Designing a minibinder against a Desulfovibrio NlpC/P60 family protein

A phenylalanine sits just after two prolines in a loop of the target, an NlpC/P60 family protein from Desulfovibrio. Its ring marks the site where a 66-residue minibinder was modelled, with two helices laid against a surface made largely of loops. All structures and binding effects described here were predicted by computation, and none was measured in an experiment.

Target sequence: MMDLDQYVGLPWKLGGRDSRGLDCFGLVRLVLAEQAGILLPDWLDDPDALARSVSDRCRAFERHRPDMDFFLPVPPFRQQVLDIAAFFRGGVMWHMGILVEYPDIILHIEDTTGSQRESLSRRPDLRAQLGGFYRARCR

Starting binder sequence: RRRLSAATREAIRALRAKYVARMREAEEEIDSLLSSGGGSEEEIRKIEFAAQLNFSEYLRQLAALQ

In silico complex, binder last:
Amino acid sequence: MMDLDQYVGLPWKLGGRDSRGLDCFGLVRLVLAEQAGILLPDWLDDPDALARSVSDRCRAFERHRPDMDFFLPVPPFRQQVLDIAAFFRGGVMWHMGILVEYPDIILHIEDTTGSQRESLSRRPDLRAQLGGFYRARCR
Amino acid sequence: RRRLSAATREAIRALRAKYVARMREAEEEIDSLLSSGGGSEEEIRKIEFAAQLNFSEYLRQLAALQ
């Protein structure tokens, strides 16, 4: 069984890609690289990925999503540990986390709290915006 | 954190079984549309969206049991 507790309590940093500071994508990227050997690009050359505005970061997510053609949707009840939970506002992805315990406990990071495990059933704001789970595969 | 009673564990099992069955129904409907050659992408997307809403409702009811 993977020990994912090592990723709890890490600090938030816009554009962060290592354990000294992470944003939502950075956390997912770090966990997938270390636990599954799946290497995602870091997007540090995209100025929108480093933007302070949520809408600019959302545009970066959507711009790079097709470049990762191995992000496959996972139907409800088929999600597994390390699948990506994606959250949407107005059809645009704004946040993500990674499943650490079926059915609904994710590891994710927010700027006010750092990284933490959370139950989506106990977060109605996130539950309402959940667009689904996605499975990353090697390119 | 309180230990869950046997009755609560059974209620959680039943809740999951109910919503898994609804998901299977959605999958069968999509399969039927694809087999007929008549299903549009829009029809399939509506079924998939409803399945996501059902999952959100499952999570809401799961929270109420815990």

On the binder's first helix, R16, Y19, V20, M23 and E27 faced target P76, F77, R78 and Y102. On the second, F55, Y58, L59, R60 and A63 spanned the surface from target P76 to S121 and R127. Each variant was compared with the parent sequence, meaning the best design at that point. Mutations always refer to the binder.

The first variant carried F55I, on the second helix, where the phenylalanine had rested against target P76, F77, L130 and F133. Introduced into the parent sequence, F55I produced a large loss in predicted binding and was dropped. The variant could not be placed reliably on the target, so its contacts were unknown. Isoleucine is hydrophobic too, but it is shorter and branches near the backbone, and it probably could not span this nonpolar patch as the flat ring had.

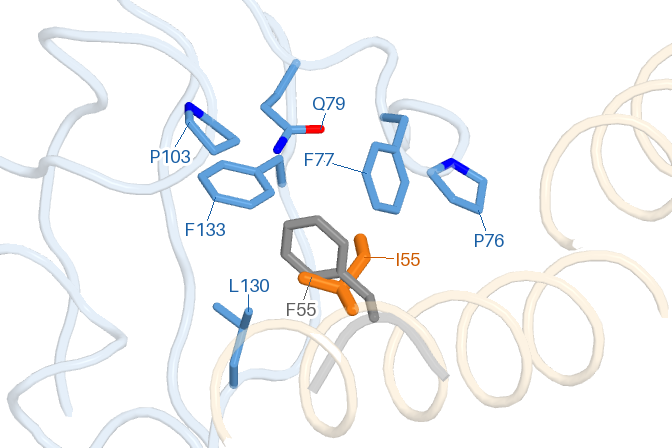
F55I is shown with target P76, F77, Q79, P103, L130 and F133, with the old side chain in gray, the new one in orange and the target residues in blue. Each close-up shows one of several predicted models, with close polar atoms joined by dashes; some don't hold up in repeat predictions, and the text doesn't count them.

Y19H changed a first-helix tyrosine that lay against target F77. Taken on its own, the mutation appeared to disfavor binding strongly in the model, and the tyrosine stayed. Histidine still met F77, but binder L59 lost its contact with target S121, and binder R1 came near the similarly charged target R122. The smaller, more polar ring may have been a poorer partner for phenylalanine, although the changes elsewhere could also have contributed.

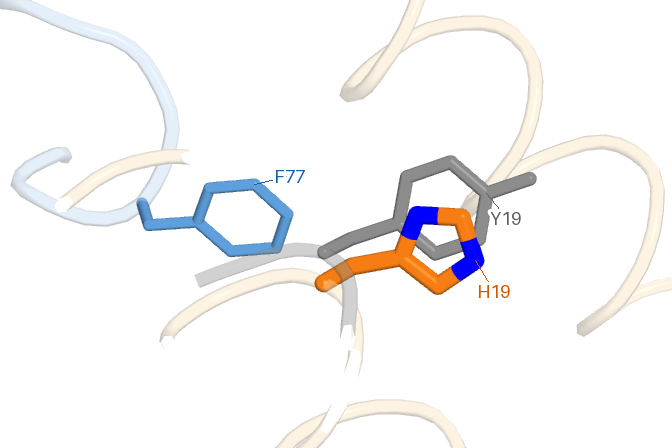
Y19H is shown with target F77.

Y19I replaced the same tyrosine beside target F77 with an aliphatic side chain. For this variant, the predicted affinity declined sharply, and the parent sequence was retained. No dependable bound arrangement emerged. Since neither a small polar ring nor a branched hydrocarbon could stand in for tyrosine, the position seemed to need the size and shape of a larger aromatic residue.

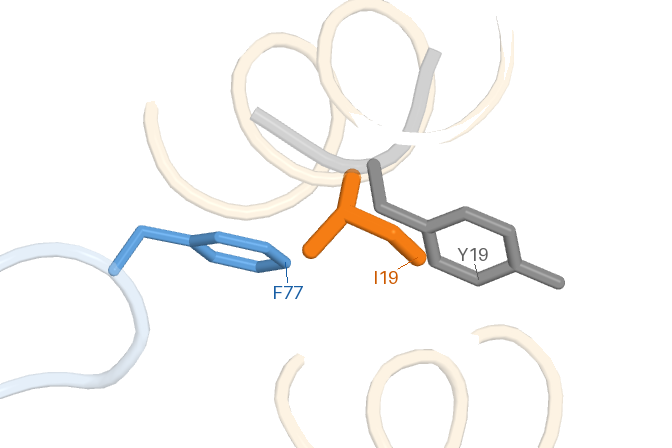
Y19I is shown with target F77, with the variant laid onto the pose of the parent sequence.

A63L enlarged an alanine near the end of the second helix that touched target S121. The prediction flagged A63L as probably looser than the parent sequence, and it was not kept. Leucine still touched S121, but the binder shifted. Binder Y19 and V20 left target F77, with Y19 moving to target Y102, while binder R16 exchanged its packing against Y102 for contact with target P103 and a salt bridge to target D104. There may have been too little room for a bulky hydrophobic group beside the small, polar serine.

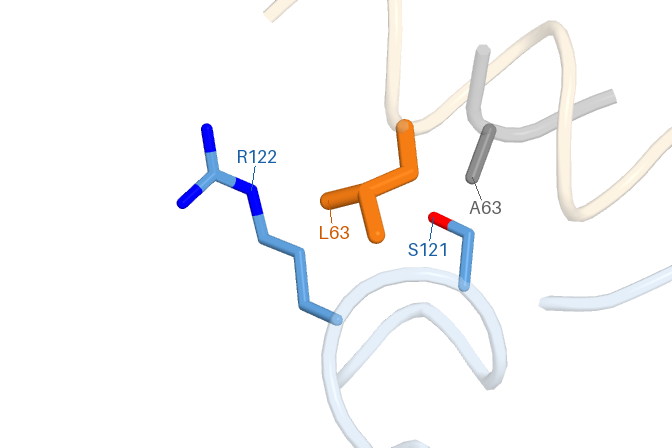
A63L is shown with target S121 and R122.

R60W put tryptophan in place of a second-helix arginine that ran alongside target R127. If tested, R60W was expected to come out behind the parent sequence, so it was set aside. The tryptophan only grazed R127. An indole ring can stack favorably with arginine, but here it apparently added bulk without making such a pairing, while the original contact was mostly given up.

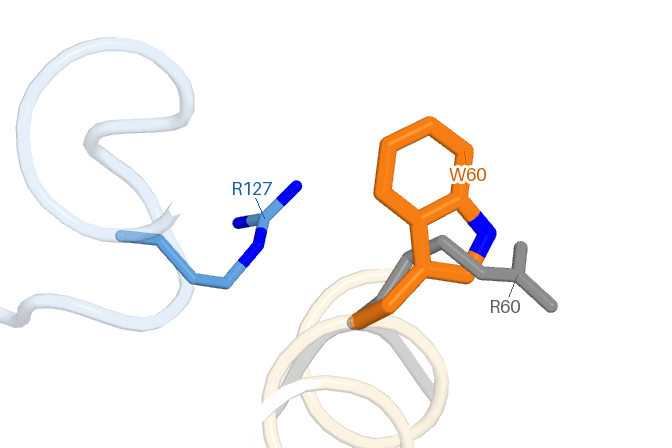
R60W is shown with target R127.

R60D reversed the charge of that same arginine next to target R127. Given R60D, the binder was predicted to bind about as well as before, and the parent sequence stayed in place. Aspartate formed a salt bridge with R127, and the binder shifted. Binder Y19 and V20 came away from target F77, Y19 settled against target Y102 and P103, and binder R16 moved its packing from Y102 to P103. The new charge pair may have been offset by the rearrangement. Either charge was therefore tolerated here, perhaps because both residues engaged R127 more fully than tryptophan did.

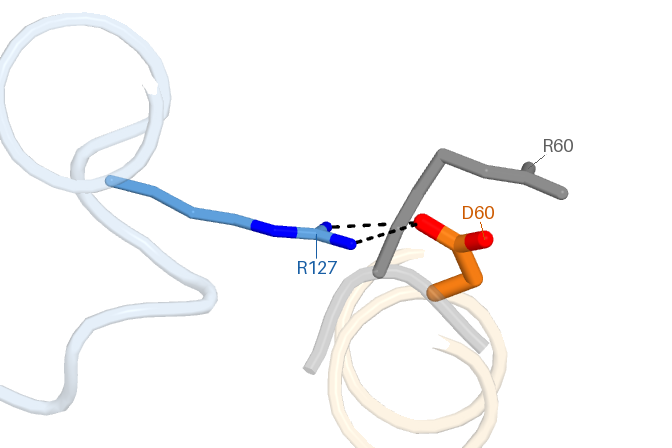
R60D is shown with target R127.

L59V shortened a second-helix leucine that nestled among target D104, S121 and R127. Introduced into the parent sequence, it produced a large loss in computed binding and was discarded. The model found no trustworthy placement for the variant. Although those target residues are polar, their carbon atoms offer a packing surface that valine may have been too short to reach. Valine is also less favorable in a helix than leucine.

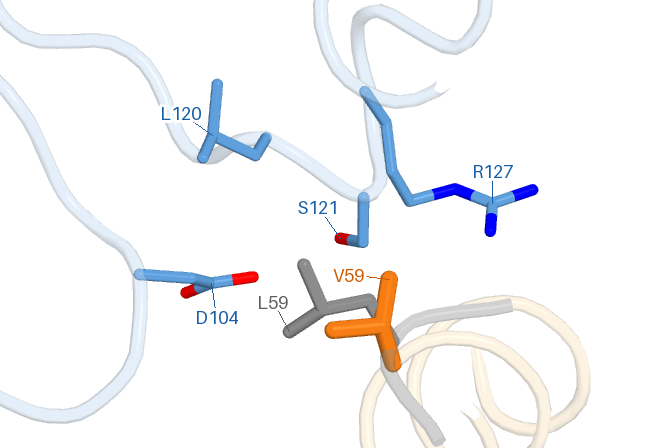
L59V is shown with target D104, L120, S121 and R127.

A63G removed the methyl group that touched target S121. Taken on its own, A63G appeared to favor binding in the model, and this variant became the parent sequence. Glycine made only a glancing contact with S121, so added packing did not explain the gain. Together with the leucine result, this suggested that less bulk let the end of the helix sit more comfortably against the target. Glycine usually destabilizes a helix, but that cost may have been small so near the end of the chain.

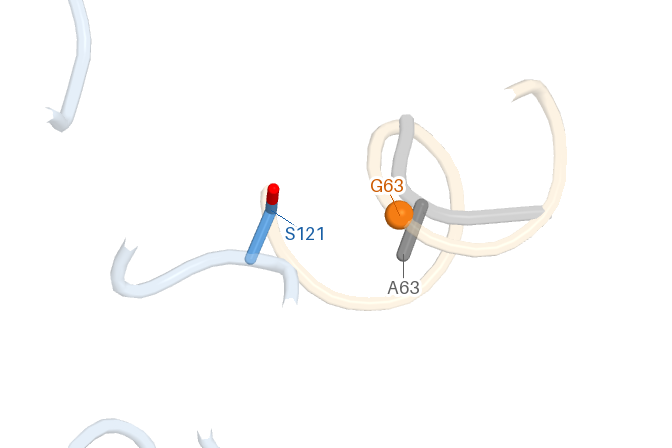
A63G is shown with target S121.

V20N, made on the A63G background, placed a polar amide on the first helix where valine had leaned on target F77. For the V20N variant, the modelled affinity declined, and valine was kept. Asparagine only brushed target F77, R78 and Y102, while binder F55 picked up a contact with target Q79. The likely cost was the exchange of a snug nonpolar contact for a group that prefers water or a hydrogen-bonding partner.

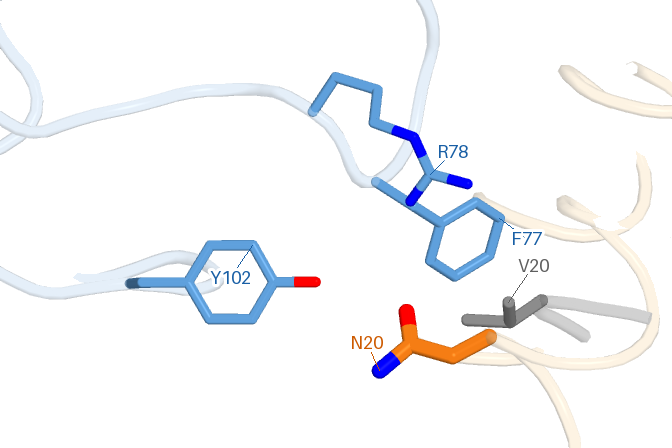
V20N is shown with target F77, R78 and Y102.

M23Y changed a methionine about one turn further along the first helix, which had contacted target P76. The prediction marked M23Y as probably a weaker binder than the parent sequence, and it was not carried forward. Tyrosine reached both target P75 and P76, binder F55 gained target Q79, and binder L62 moved from target S121 to P103. Aromatic rings often pack well against proline, but this large, rigid one may have disturbed the seating of the helices by more than its added contact was worth.

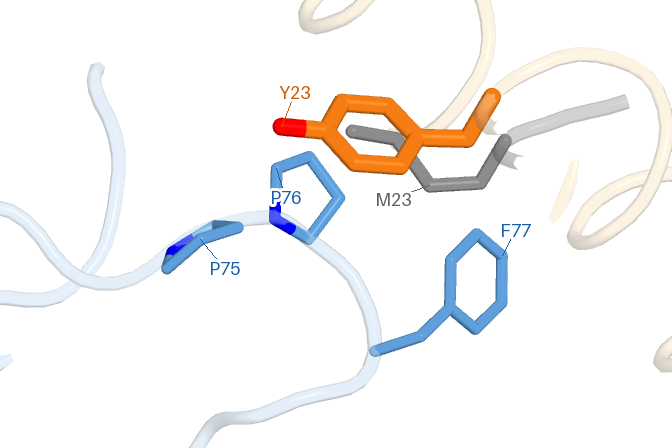
M23Y is shown with target P75, P76 and F77.

S56R lengthened a second-helix serine that had scarcely reached target R127. If tested, S56R was expected to come out ahead of the parent sequence, and it was adopted alongside A63G. The arginine lay against target R127 and A128 and formed hydrogen bonds to the backbone of target A128 and L130. Its length and its several hydrogen-bond donors suit it to reaching backbone carbonyl oxygens. Those bonds plausibly outweighed any repulsion from the positive charge of R127.

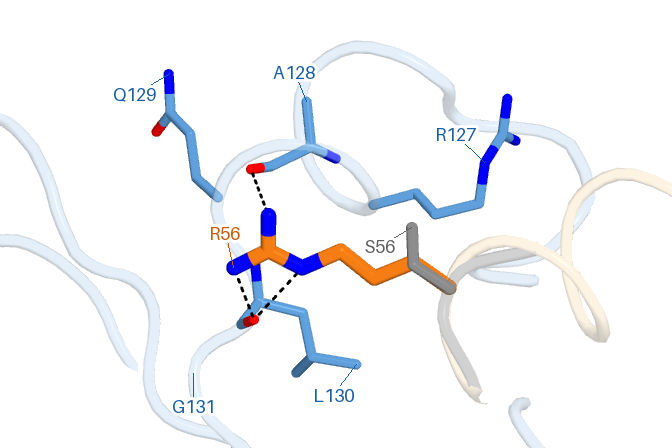
S56R is shown with target R127, A128, Q129, L130 and G131.

Q52L replaced a second-helix glutamine that rested on target P76. Given Q52L, the binder was predicted to bind the target much as before, so glutamine remained. Leucine contacted target G131 instead of P76. One modest contact seemed to have been traded for another, with no evident benefit from the more hydrophobic side chain.

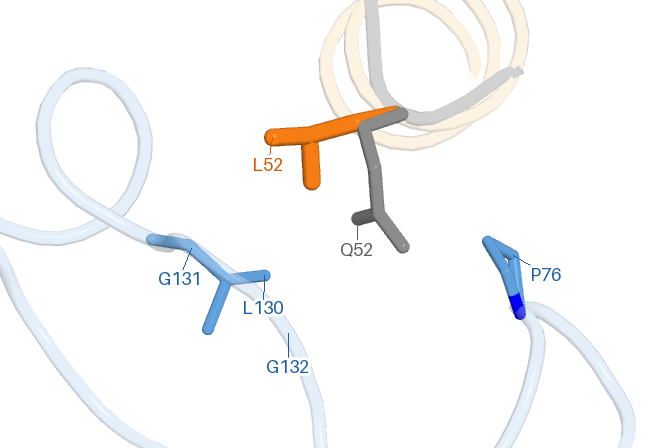
Q52L is shown with target P76, L130, G131 and G132.

G39D altered the loop between the binder's helices, at a glycine with no consistent target contact. Introduced into the parent sequence, G39D produced a large loss in predicted binding and was rejected. Aspartate made no consistent contact either, yet the binder shifted. Binder Y19 and V20 lost target F77, and binder M23 lost target P76. Instead, binder V20 met target Y102, binder I30 met F77, and binder R16 formed a salt bridge with target D104. The effect was presumably indirect: glycine allows backbone angles that most residues disfavor, and the turn may have needed them to position the helices.

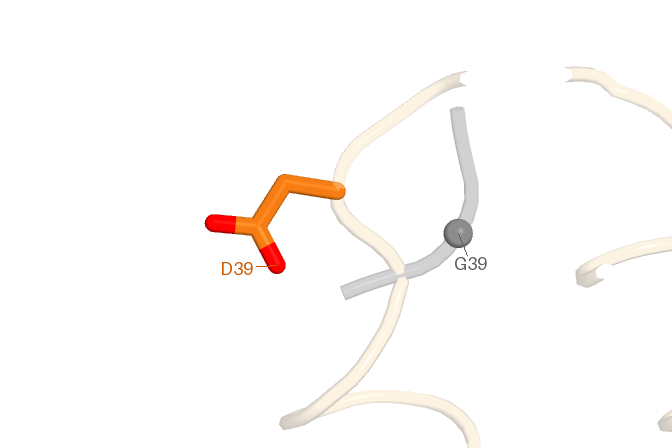
G39D is shown with the old binder laid onto the new pose, and no target residue is close enough to be drawn.

F55I was then made in the parent sequence carrying S56R+A63G, where the ring still contacted target P76, F77, L130 and F133. Taken on its own, the mutation appeared to disfavor binding heavily in the model, and phenylalanine was retained. Once again the variant had no reliable position on the target. The hydrogen bonds available from neighboring binder R56 apparently could not compensate for the missing ring.

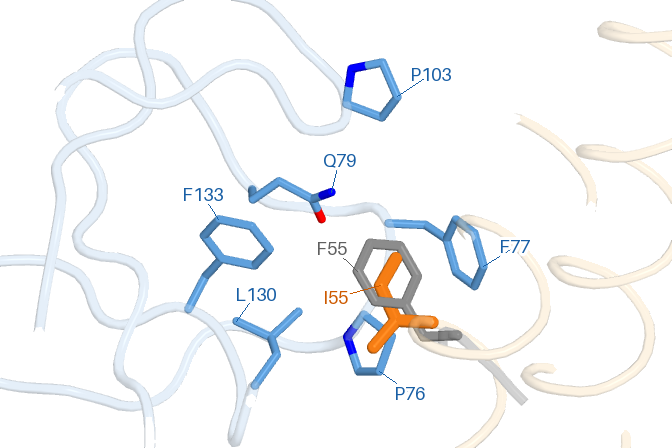
F55I is shown with target P76, F77, Q79, P103, L130 and F133.

Y58M exchanged a second-helix tyrosine, which bridged target F77 and P103, for a flexible nonpolar chain. For this variant, the computed affinity fell steeply, and the parent sequence was unchanged. Methionine touched both of the same residues, although binder V20 lost its contact with F77. A broad, rigid ring probably filled the space between the two target loops better and helped support the neighboring packing. As with Y19H, keeping the same partners did not ensure an equally good fit.

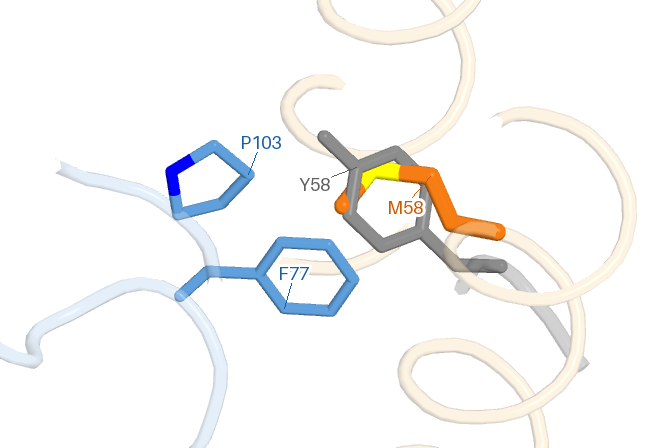
Y58M is shown with target F77 and P103.

M23A trimmed the first-helix methionine, which in this parent sequence touched both target P76 and F77. The prediction flagged M23A as probably tighter, and it joined S56R+A63G in the parent sequence. Alanine kept only the F77 contact. Binder E27 now packed against target R78, and binder R24 also came near R78 despite their like charges. With tyrosine unfavorable and alanine favorable, a reasonable inference was that a small residue let this part of the helix approach the target loop more closely.

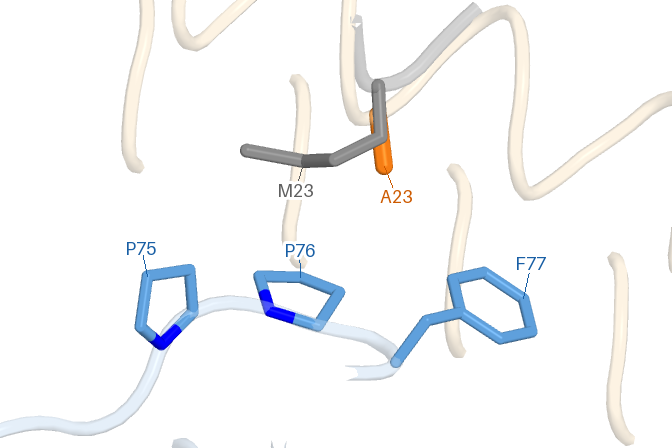
M23A is shown with target P75, P76 and F77.

F55I was made on the M23A+S56R+A63G background, again replacing the ring that lay against target P76, F77, L130 and F133. If tested, this variant was expected to come out far behind the parent sequence, and it was not kept. This time its contacts could be read: isoleucine held P76 and F77 but lost L130 and F133. Binder R16 also stopped packing against target F77 and Y102, while binder R24 gained a hydrogen bond to the F77 backbone and binder L59 reached target L120. This supported the idea that isoleucine could cover only part of the patch.

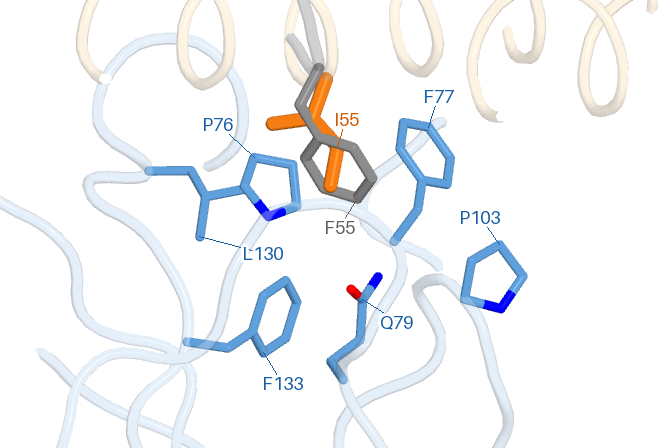
F55I is shown with target P76, F77, Q79, P103, L130 and F133.

The best design overall was M23A+S56R+A63G. It was predicted to bind far better than the starting design, and its interface was modelled with confidence.

Final binder sequence: RRRLSAATREAIRALRAKYVARAREAEEEIDSLLSSGGGSEEEIRKIEFAAQLNFREYLRQLGALQ

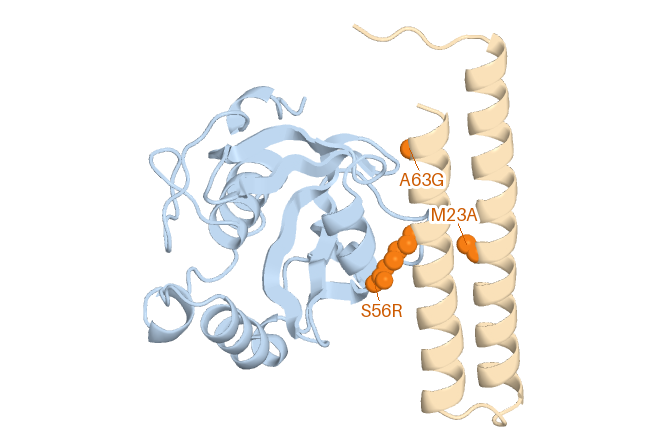
The whole final complex is shown with the target in pale blue, the binder in pale orange and the side chains that differ from the start as orange spheres.

The predictions favored a binder that surrounded target F77 with aromatic and nonpolar side chains. Binder F55 extended that packing to target P76, L130 and F133, binder Y58 linked F77 to target P103, and binder Y19 and V20 met F77 from the first helix. Leucine at binder position 59 appeared to supply the reach needed for target D104, S121 and R127. Around this core, the models preferred arginine at binder position 56, bonded to the backbone of target A128 and L130, and small residues at binder positions 23 and 63. Binder R16 against target F77 and Y102, and the salt bridge from binder E27 to target R78, were part of the final interface, but neither binder residue was varied.

Binder position 52 accepted glutamine or leucine, and position 60 accepted arginine or aspartate. The predictions argued against shrinking the aromatic residues at 19, 55 and 58, shortening L59, putting a polar amide at 20, placing tyrosine at 23, tryptophan at 60 or leucine at 63, and replacing the loop glycine at 39 with aspartate.